The target is an AMP-binding enzyme from Nocardia, possibly a single domain of it: MAWTKSGELEYLGRTDFQVKLRGLRIELGEIEAALSAQPGVAQSVVVVRSDLHAGDQLVGYVVAGSDASVDVAAVRAGLSAVLPGYMVPAAIVV

The starting design is a 94-residue minibinder: SDPFDEFAKELEKNPKYGNPFIAAVLILRKFAREARENGDVEAFKEVYDELMEVLKKRYGDDEEAKEIIKRIREVFNKVYREIVEEIKEKRKNQ

Co-folded model of the target and the binder:
């Protein structure tokens, strides 16, 4: 693959990164793509939050677009329609 | 004059930067604003720690991404210190 100025954005924005939660391989970019496809969502990033009692959990941080609102319940429903349950974040934060 | 805003705008102009970095910077901006409003510097620090953990793991072998991550840390440290000082000054003047 030849490097170009636009190709560098593709590497940073298309990184194929998996985390392992409870023995399952989870691609964070797939969750982020699903979040960003939801109405009113401009950007997103998914993190892993460690909890002493519940263990590692997925958290989706969501940035609303200009003058948009984000309905967390609707976002969660939209994710559940396209992602396996284990990939749906435990918390979605706007 | 918001350093997170300036950084986000810089990232948006350069097509080699991906959605997760822009999202992280904008999320930190939001939590910094909330910390200034309600004093919750701990929530601001916790979000920063979560974002940096995932970004470092996800992009740890990418030298250009390491520079972006280092800059996020520098901006966070500056803003965090400023907020702590602002809170101390308000308490002294009460």
């Amino acid at each position: 693959m030849a490097w170009t100025k636009s190709g560098e954005l593709e590497y940073l924005g298309r990184t194929d990164f998996q985390v392992k939660l409870r023995g399952l391989r989870i691609e964070l970019g797939e969750i982020e793509a699903a979040l960003s496809a939801q109405p009113g969502v401009a950007q997103s990033v998914v993190v892993v939050r460690s909890d002493l009692h519940a263990g590692d959990q997925l958290v989706g941080y969501v940035v609303a677009g200009s003058d948009a609102s984000v309905d967390v319940a609707a976002v969660r429903a939209g994710l559940s329609a396209v992602l396996p349950g284990y990939m749906v974040p435990a918390a979605i934060v706007v | 004059s918001d350093p997170f805003d300036e950084f986000a705008k810089e990232l948006e102009k350069n097509p080699k930067y991906g959605n997760p970095f822009i999202a992280a910077v904008l999320i930190l901006r939001k939590f910094a604003r909330e910390a200034r409003e309600n004093g919750d510097v701990e929530a601001f620090k916790e979000v920063y720690d979560e974002l940096m953990e995932v970004l470092k793991k996800r992009y740890g072998d990418d030298e250009e991404a390491k520079e972006i991550i280092k800059r996020i840390r520098e901006v966070f440290n500056k803003v965090y210190r400023e907020i702590v000082e602002e809170i101390k000054e308000k308490r002294k003047n009460q």

The site centres on the target's strand residues Val45, Val47, Tyr61 and Val63, with its charged Glu32 and Arg49 nearby. The binder covers them with helices 2 and 3. Structures and binding outcomes here are all computed, and none is measured. Each round mutates the template, meaning the best design so far, and residues belong to the binder unless marked as the target's.

True or false: Ile27 to Val raises predicted affinity? True, and the variant becomes the template. In helix 2, isoleucine rests against target Tyr61 and Val63, while valine keeps only the tyrosine contact. The smaller side chain may fit more comfortably, though the contacts alone do not explain the gain.

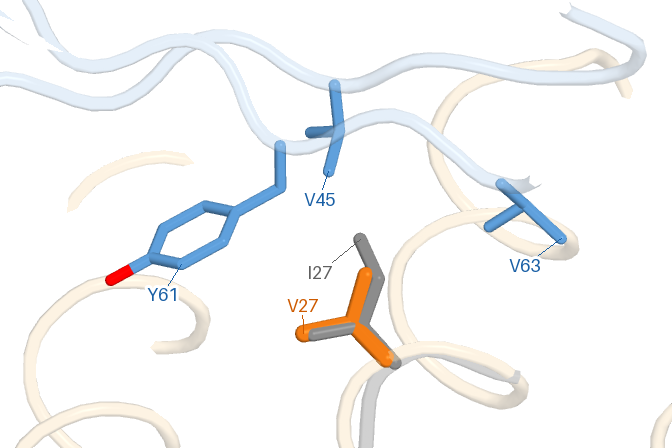
Ile27 to Val near target Val45, Tyr61 and Val63, with the old side chain gray, the new one orange and target residues blue. Each close-up shows one of several predicted models, with close polar atoms joined by dashes; the text counts only contacts that most of the models share.

How does a variant with Lys16 to Leu, Pro20 to Ser, Lys30 to Gln and Leu51 to Ile stack up against the template? Behind it in predicted binding. Loop position 16 trades a backbone hydrogen bond with target Leu12 for packing on target Ala2 and Tyr11. Gln30 loses a hydrogen bond to target Val94's backbone, Ile51 gives up most packing on target Val45 and Val47, and position 20 stays marginal. The blame cannot be divided.

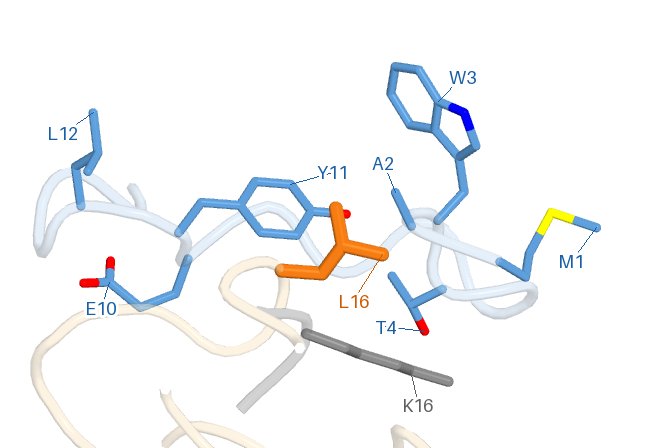
Lys16 to Leu near target Ala2, Tyr11 and Leu12.

Does Tyr59 to Trp retain, exceed or fall short of the template's modelled binding? It roughly retains it, and the template stands. The helix 3 tyrosine lies against target Leu12 and Arg14, whereas tryptophan only grazes that arginine. New contact between Arg58 and target Leu28 may compensate.

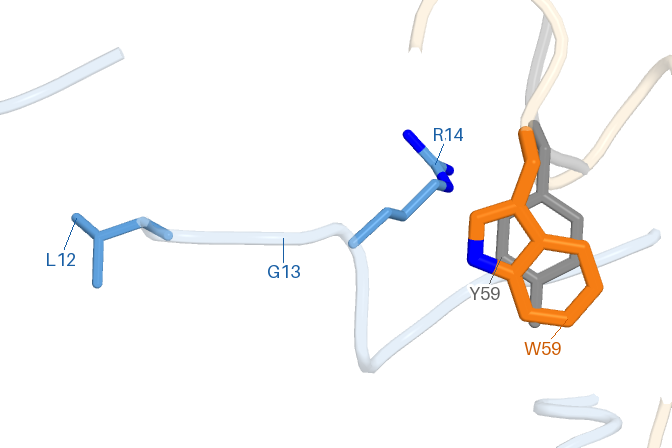
Tyr59 to Trp near target Leu12, Gly13 and Arg14.

Good or bad for predicted binding: Ala23 to Pro with Glu50 to Asp? Bad. Proline keeps alanine's contacts with target Gln43, Ser44 and Val45, but may strain helix 2. In helix 3, the shorter Asp50 keeps the salt bridge to target Arg49 and loses the hydrogen bond to target Tyr61. Either mutation could be responsible.

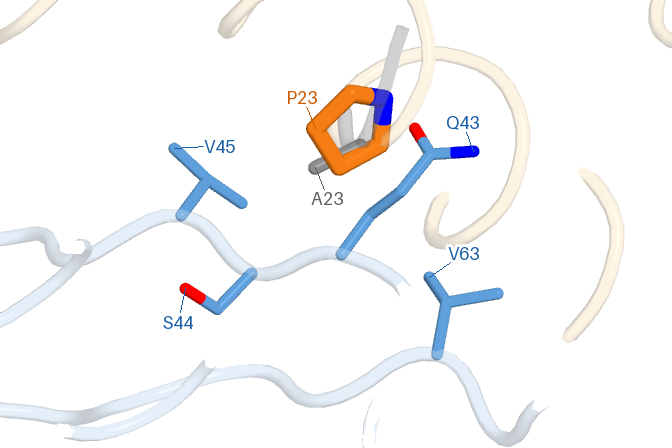
Ala23 to Pro near target Gln43, Ser44 and Val45.

Is Pro20 to His with Tyr59 to Glu an upgrade? No, a predicted downgrade. His20 gains packing on target Val45, but Glu59 abandons target Leu12 and Arg14. Losing the aromatic ring or crowding position 20 could outweigh the new contact.

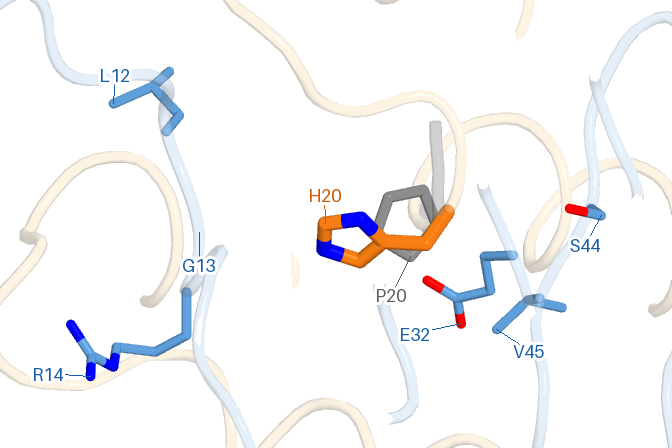
Pro20 to His near target Glu32, Ser44 and Val45.

True or false: Arg58 to Tyr with Glu64 to Arg boosts computed affinity? False; it drops sharply. Tyr58 meets target Phe17 and Leu28 but cannot replace arginine's salt bridge to target Glu32, while Arg64 in helix 4 merely brushes target Ser6. The binder shifts, and Lys30 loses its hydrogen bond to target Val94. The missing charge pair is a plausible cause, though it is not tested alone.

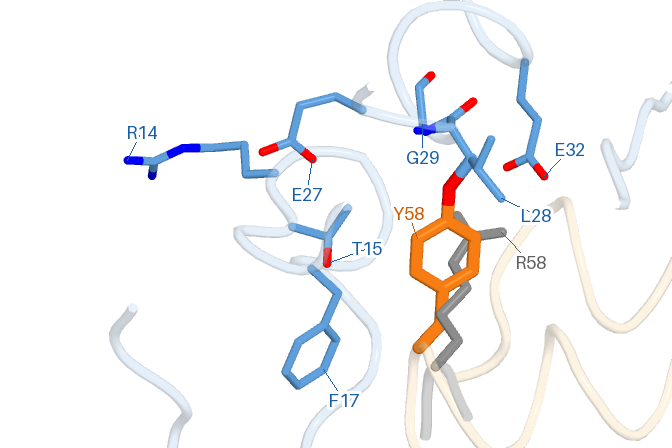
Arg58 to Tyr near target Phe17, Leu28 and Glu32.

How does the combination of Lys16 to Gly, Tyr17 to Phe, Ile22 to Gly and Val47 to Ala compare with the template? It trails in predicted binding. Gly16 loses the backbone hydrogen bond to target Leu12, and the ring at 17 moves from that leucine to target Gln43, which Gly22 now hardly reaches. Ala47 still meets target Tyr61. The binder repositions and gains other hydrogen bonds, but the glycines may loosen the loop and helix 2.

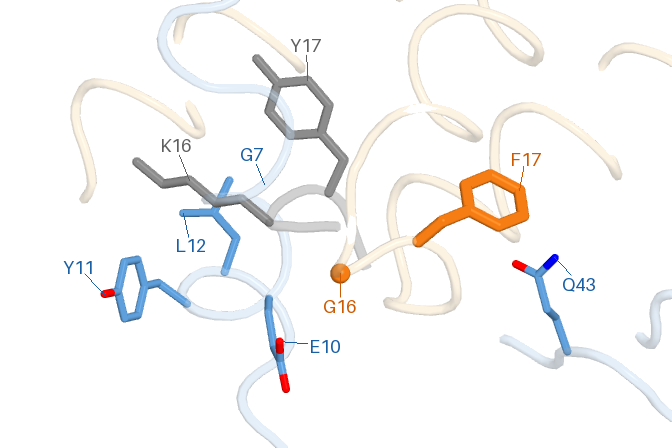
Lys16 to Gly and Tyr17 to Phe near target Glu10, Leu12 and Gln43.

Does Leu26 to Val match, beat or fall short of the template's predicted binding? It falls short. Both side chains contact target Val63, so the contacts offer no explanation. Valine is shorter and less favorable in helices, either of which might matter in helix 2.

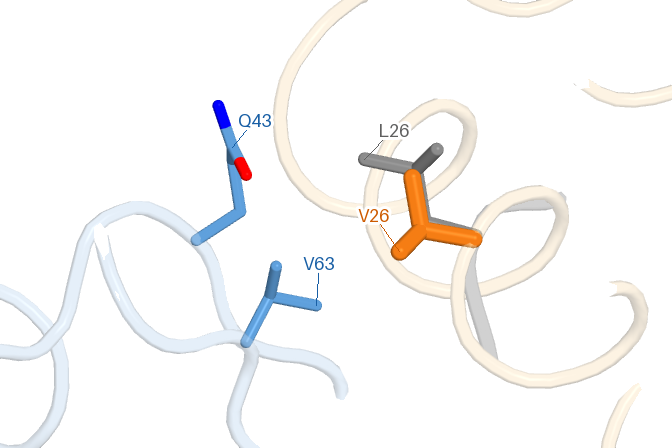
Leu26 to Val near target Gln43 and Val63.

Good or bad for modelled binding: Phe21 to Met with Val54 to Ser? Good, and both enter the template. Met21 gives up contact with target Leu12, while the small Ser54 still sits against target Val47. Leu51 moves from target Val45 to target Tyr61, which Phe31 leaves. This repacking may help, but neither mutation can claim the credit alone.

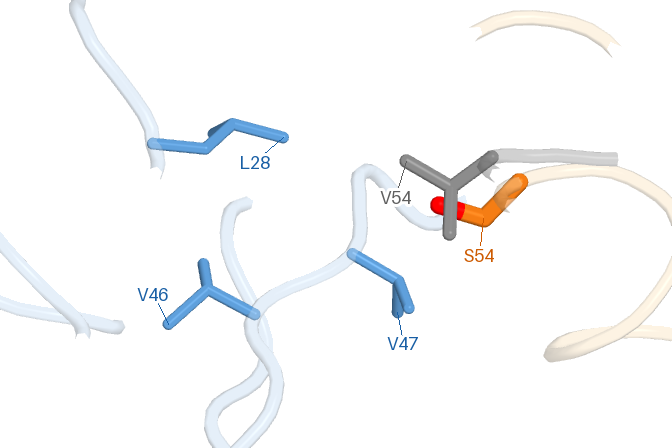
Val54 to Ser near target Leu28, Val46 and Val47.

Is Pro15 to Lys with Asn19 to Asp an upgrade? More of a sidegrade in the predictions, so neither is kept. Loop position 15 makes no lasting contact either way, and Asp19 settles against target Gln43, which asparagine only skims, without evident benefit.

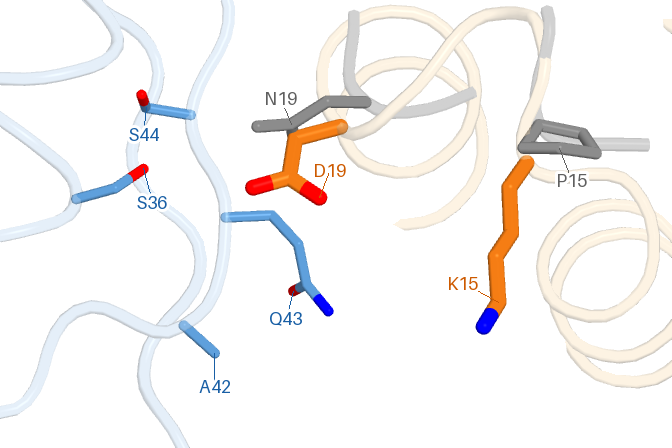
Asn19 to Asp and Pro15 to Lys, shown with target Ser36, Gln43 and Ser44.

True or false: Lys16 to Ser, Glu50 to Phe, Ser54 to Trp and Arg58 to Thr together raise expected affinity? False; it falls steeply. The variant cannot be placed reliably, so its contacts are unknown. It removes the side chains that pair with target Arg49 and Glu32 and puts a bulky ring where serine meets target Val47, all plausible costs.

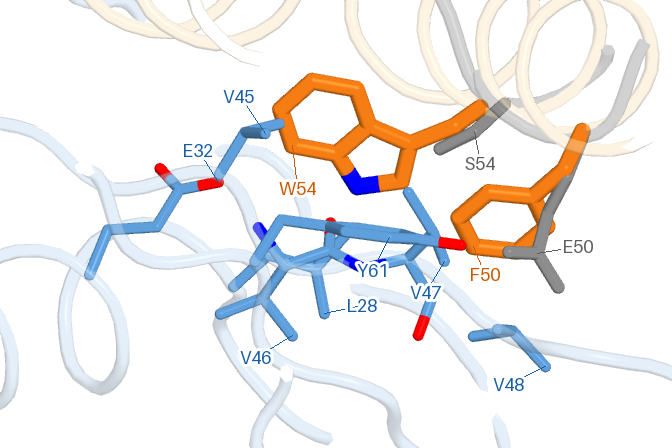
Glu50 to Phe and Ser54 to Trp, overlaid on the template's pose near target Leu28, Val47 and Tyr61.

Does a variant with Asp2 to Gly, Lys16 to Gly, Glu50 to Asp and Lys57 to Glu retain, exceed or fall short of the template's computed binding? It falls short. Asp50 keeps its salt bridge and, this time, its hydrogen bond, but loses packing on target Val47 and Tyr61. Gly16 and Asp62 form new polar links to target Arg14, while positions 2 and 57 remain peripheral. Glutamate's extra reach may matter, though other mutations again accompany its loss.

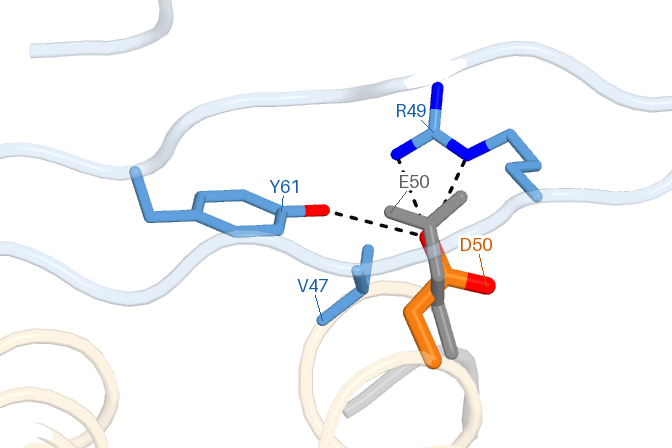
Glu50 to Asp near target Val47, Arg49 and Tyr61.

Good or bad for predicted binding: Ala23 to Gln with Glu50 to Gln? Very bad, and no dependable binding arrangement emerges. Glutamine may be too large for alanine's place against target Gln43, Ser44 and Val45, and neutral Gln50 cannot form a salt bridge with target Arg49.

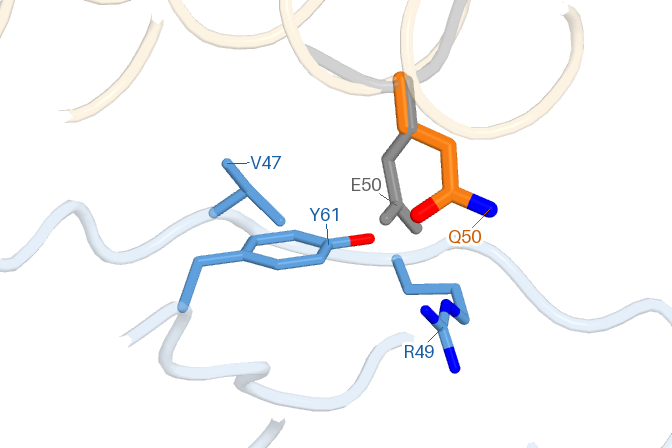
Glu50 to Gln, overlaid on the template's pose near target Val47, Arg49 and Tyr61.

Is the set of Lys30 to Asn, Tyr59 to Phe, Lys78 to Arg and Glu85 to Ala an upgrade? Yes, a predicted upgrade, and all four join the template. Asn30 loses lysine's hold on target Val94 and only brushes target Val63. Position 59, by now disengaged, and helix 4 positions 78 and 85 have no stable target contact before or after. The contacts leave this gain unexplained.

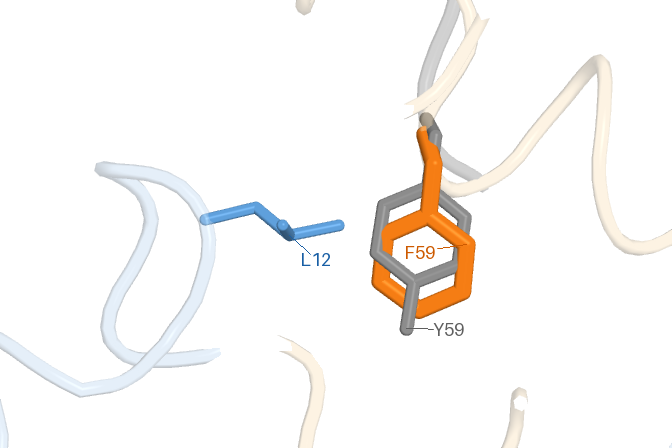
Tyr59 to Phe, shown with target Leu12.

True or false: Tyr17 to His with Ala23 to Asp improves modelled affinity? False; it plunges, and the binder's placement becomes uncertain. Tyr17 has no regular target partner in this template, so suspicion falls on Asp23, which would press a larger, charged group against the target strand carrying Val45.

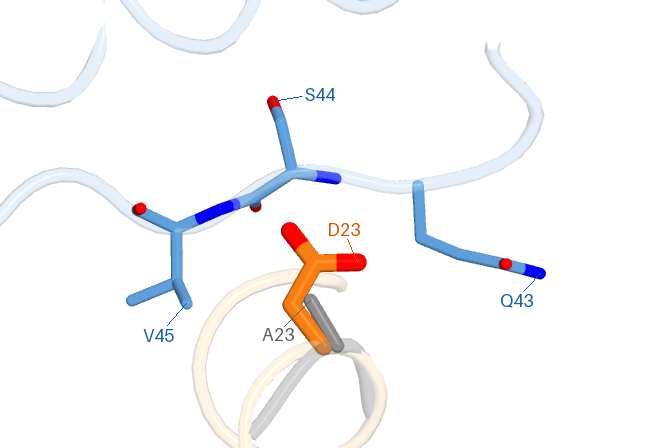
Ala23 to Asp, overlaid on the template's pose near target Gln43, Ser44 and Val45.

How does Pro20 to Leu with Leu51 to Ala measure up against the template? Far behind in predicted binding, with no trustworthy structure of the complex. Pro20 lightly touches target Glu32, Ser44 and Val45, where leucine may crowd. Alanine at 51 removes most of a side chain that meets target Tyr61 and could leave a cavity.

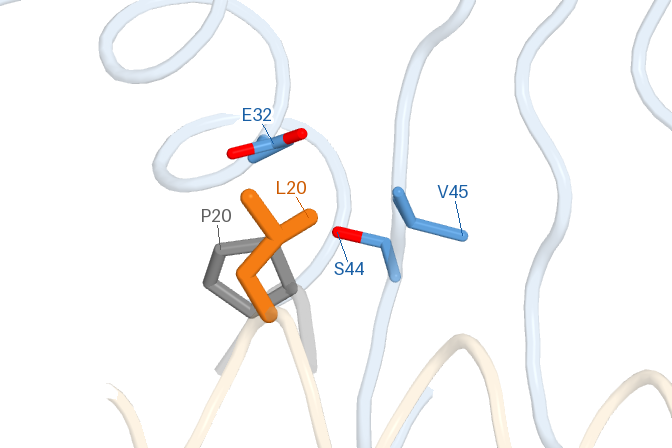
Pro20 to Leu, overlaid on the template's pose near target Glu32, Ser44 and Val45.

Does Lys57 to Glu alone preserve, exceed or fall short of the template's expected binding? It roughly preserves it and is not adopted. Lysine only grazes target Phe17 and glutamate makes no lasting contact, suggesting that charge matters little at this edge of helix 3.

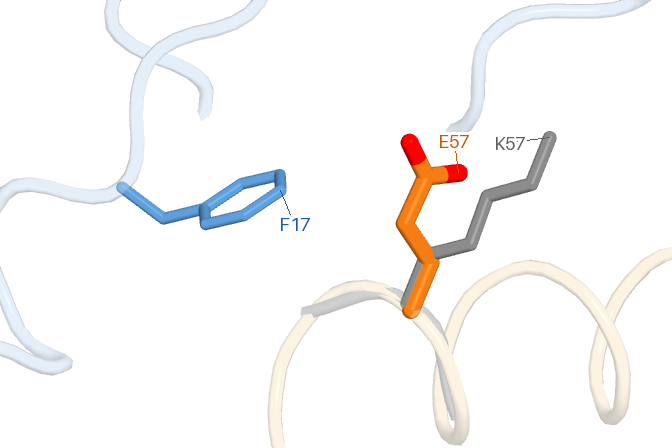
Lys57 to Glu near target Phe17.

Good or bad for computed binding: Lys16 to Gly, Asn19 to Lys, Lys57 to Glu and Lys92 to Ala? Neither, so the template stays. Positions 16 and 19 lose only glancing contacts, position 57 still skims target Phe17, and position 92 has no target partner. There is apparently little here to lose.

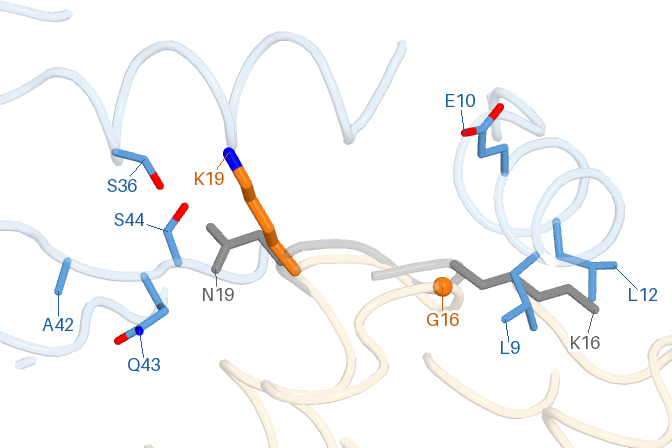
Lys16 to Gly and Asn19 to Lys, shown with target Leu12, Ser36 and Gln43.

The best design overall carries Phe21 to Met, Ile27 to Val, Lys30 to Asn, Val54 to Ser, Tyr59 to Phe, Lys78 to Arg and Glu85 to Ala. It is predicted to bind far better than the start, with a confidently modelled interface.

Its sequence is: SDPFDEFAKELEKNPKYGNPMIAAVLVLRNFAREARENGDVEAFKEVYDELMESLKKRFGDDEEAKEIIKRIREVFNRVYREIVAEIKEKRKNQ

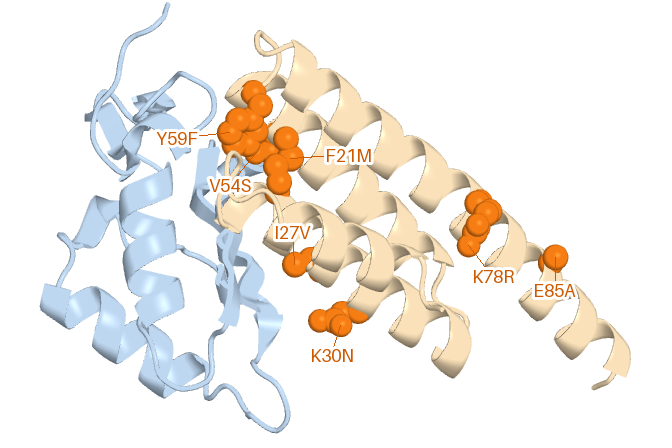
The whole final complex, with the target pale blue, the binder pale orange and side chains that differ from the start as orange spheres.

Against this target, the predictions favor a hydrophobic centre supported by salt bridges. On helix 2, they favor a small alanine at 23 against target Gln43, Ser44 and Val45, leucine over valine at 26 against target Val63, and valine over isoleucine at 27. Val27, Phe31, Val47 and Leu51 gather around target Tyr61. On helix 3, they favor a long acidic Glu50 reaching target Arg49 and Tyr61, a small residue at 54 against target Val47, and a positive Arg58 paired with target Glu32. Positions 19 and 57 appear tolerant.

The predictions disfavor proline, bulk or charge at 23, shortening or neutralizing Glu50, and replacing Pro20, Leu51 or Arg58. These cautions come from combined mutations, so they are less certain than the preferences at 26 and 27.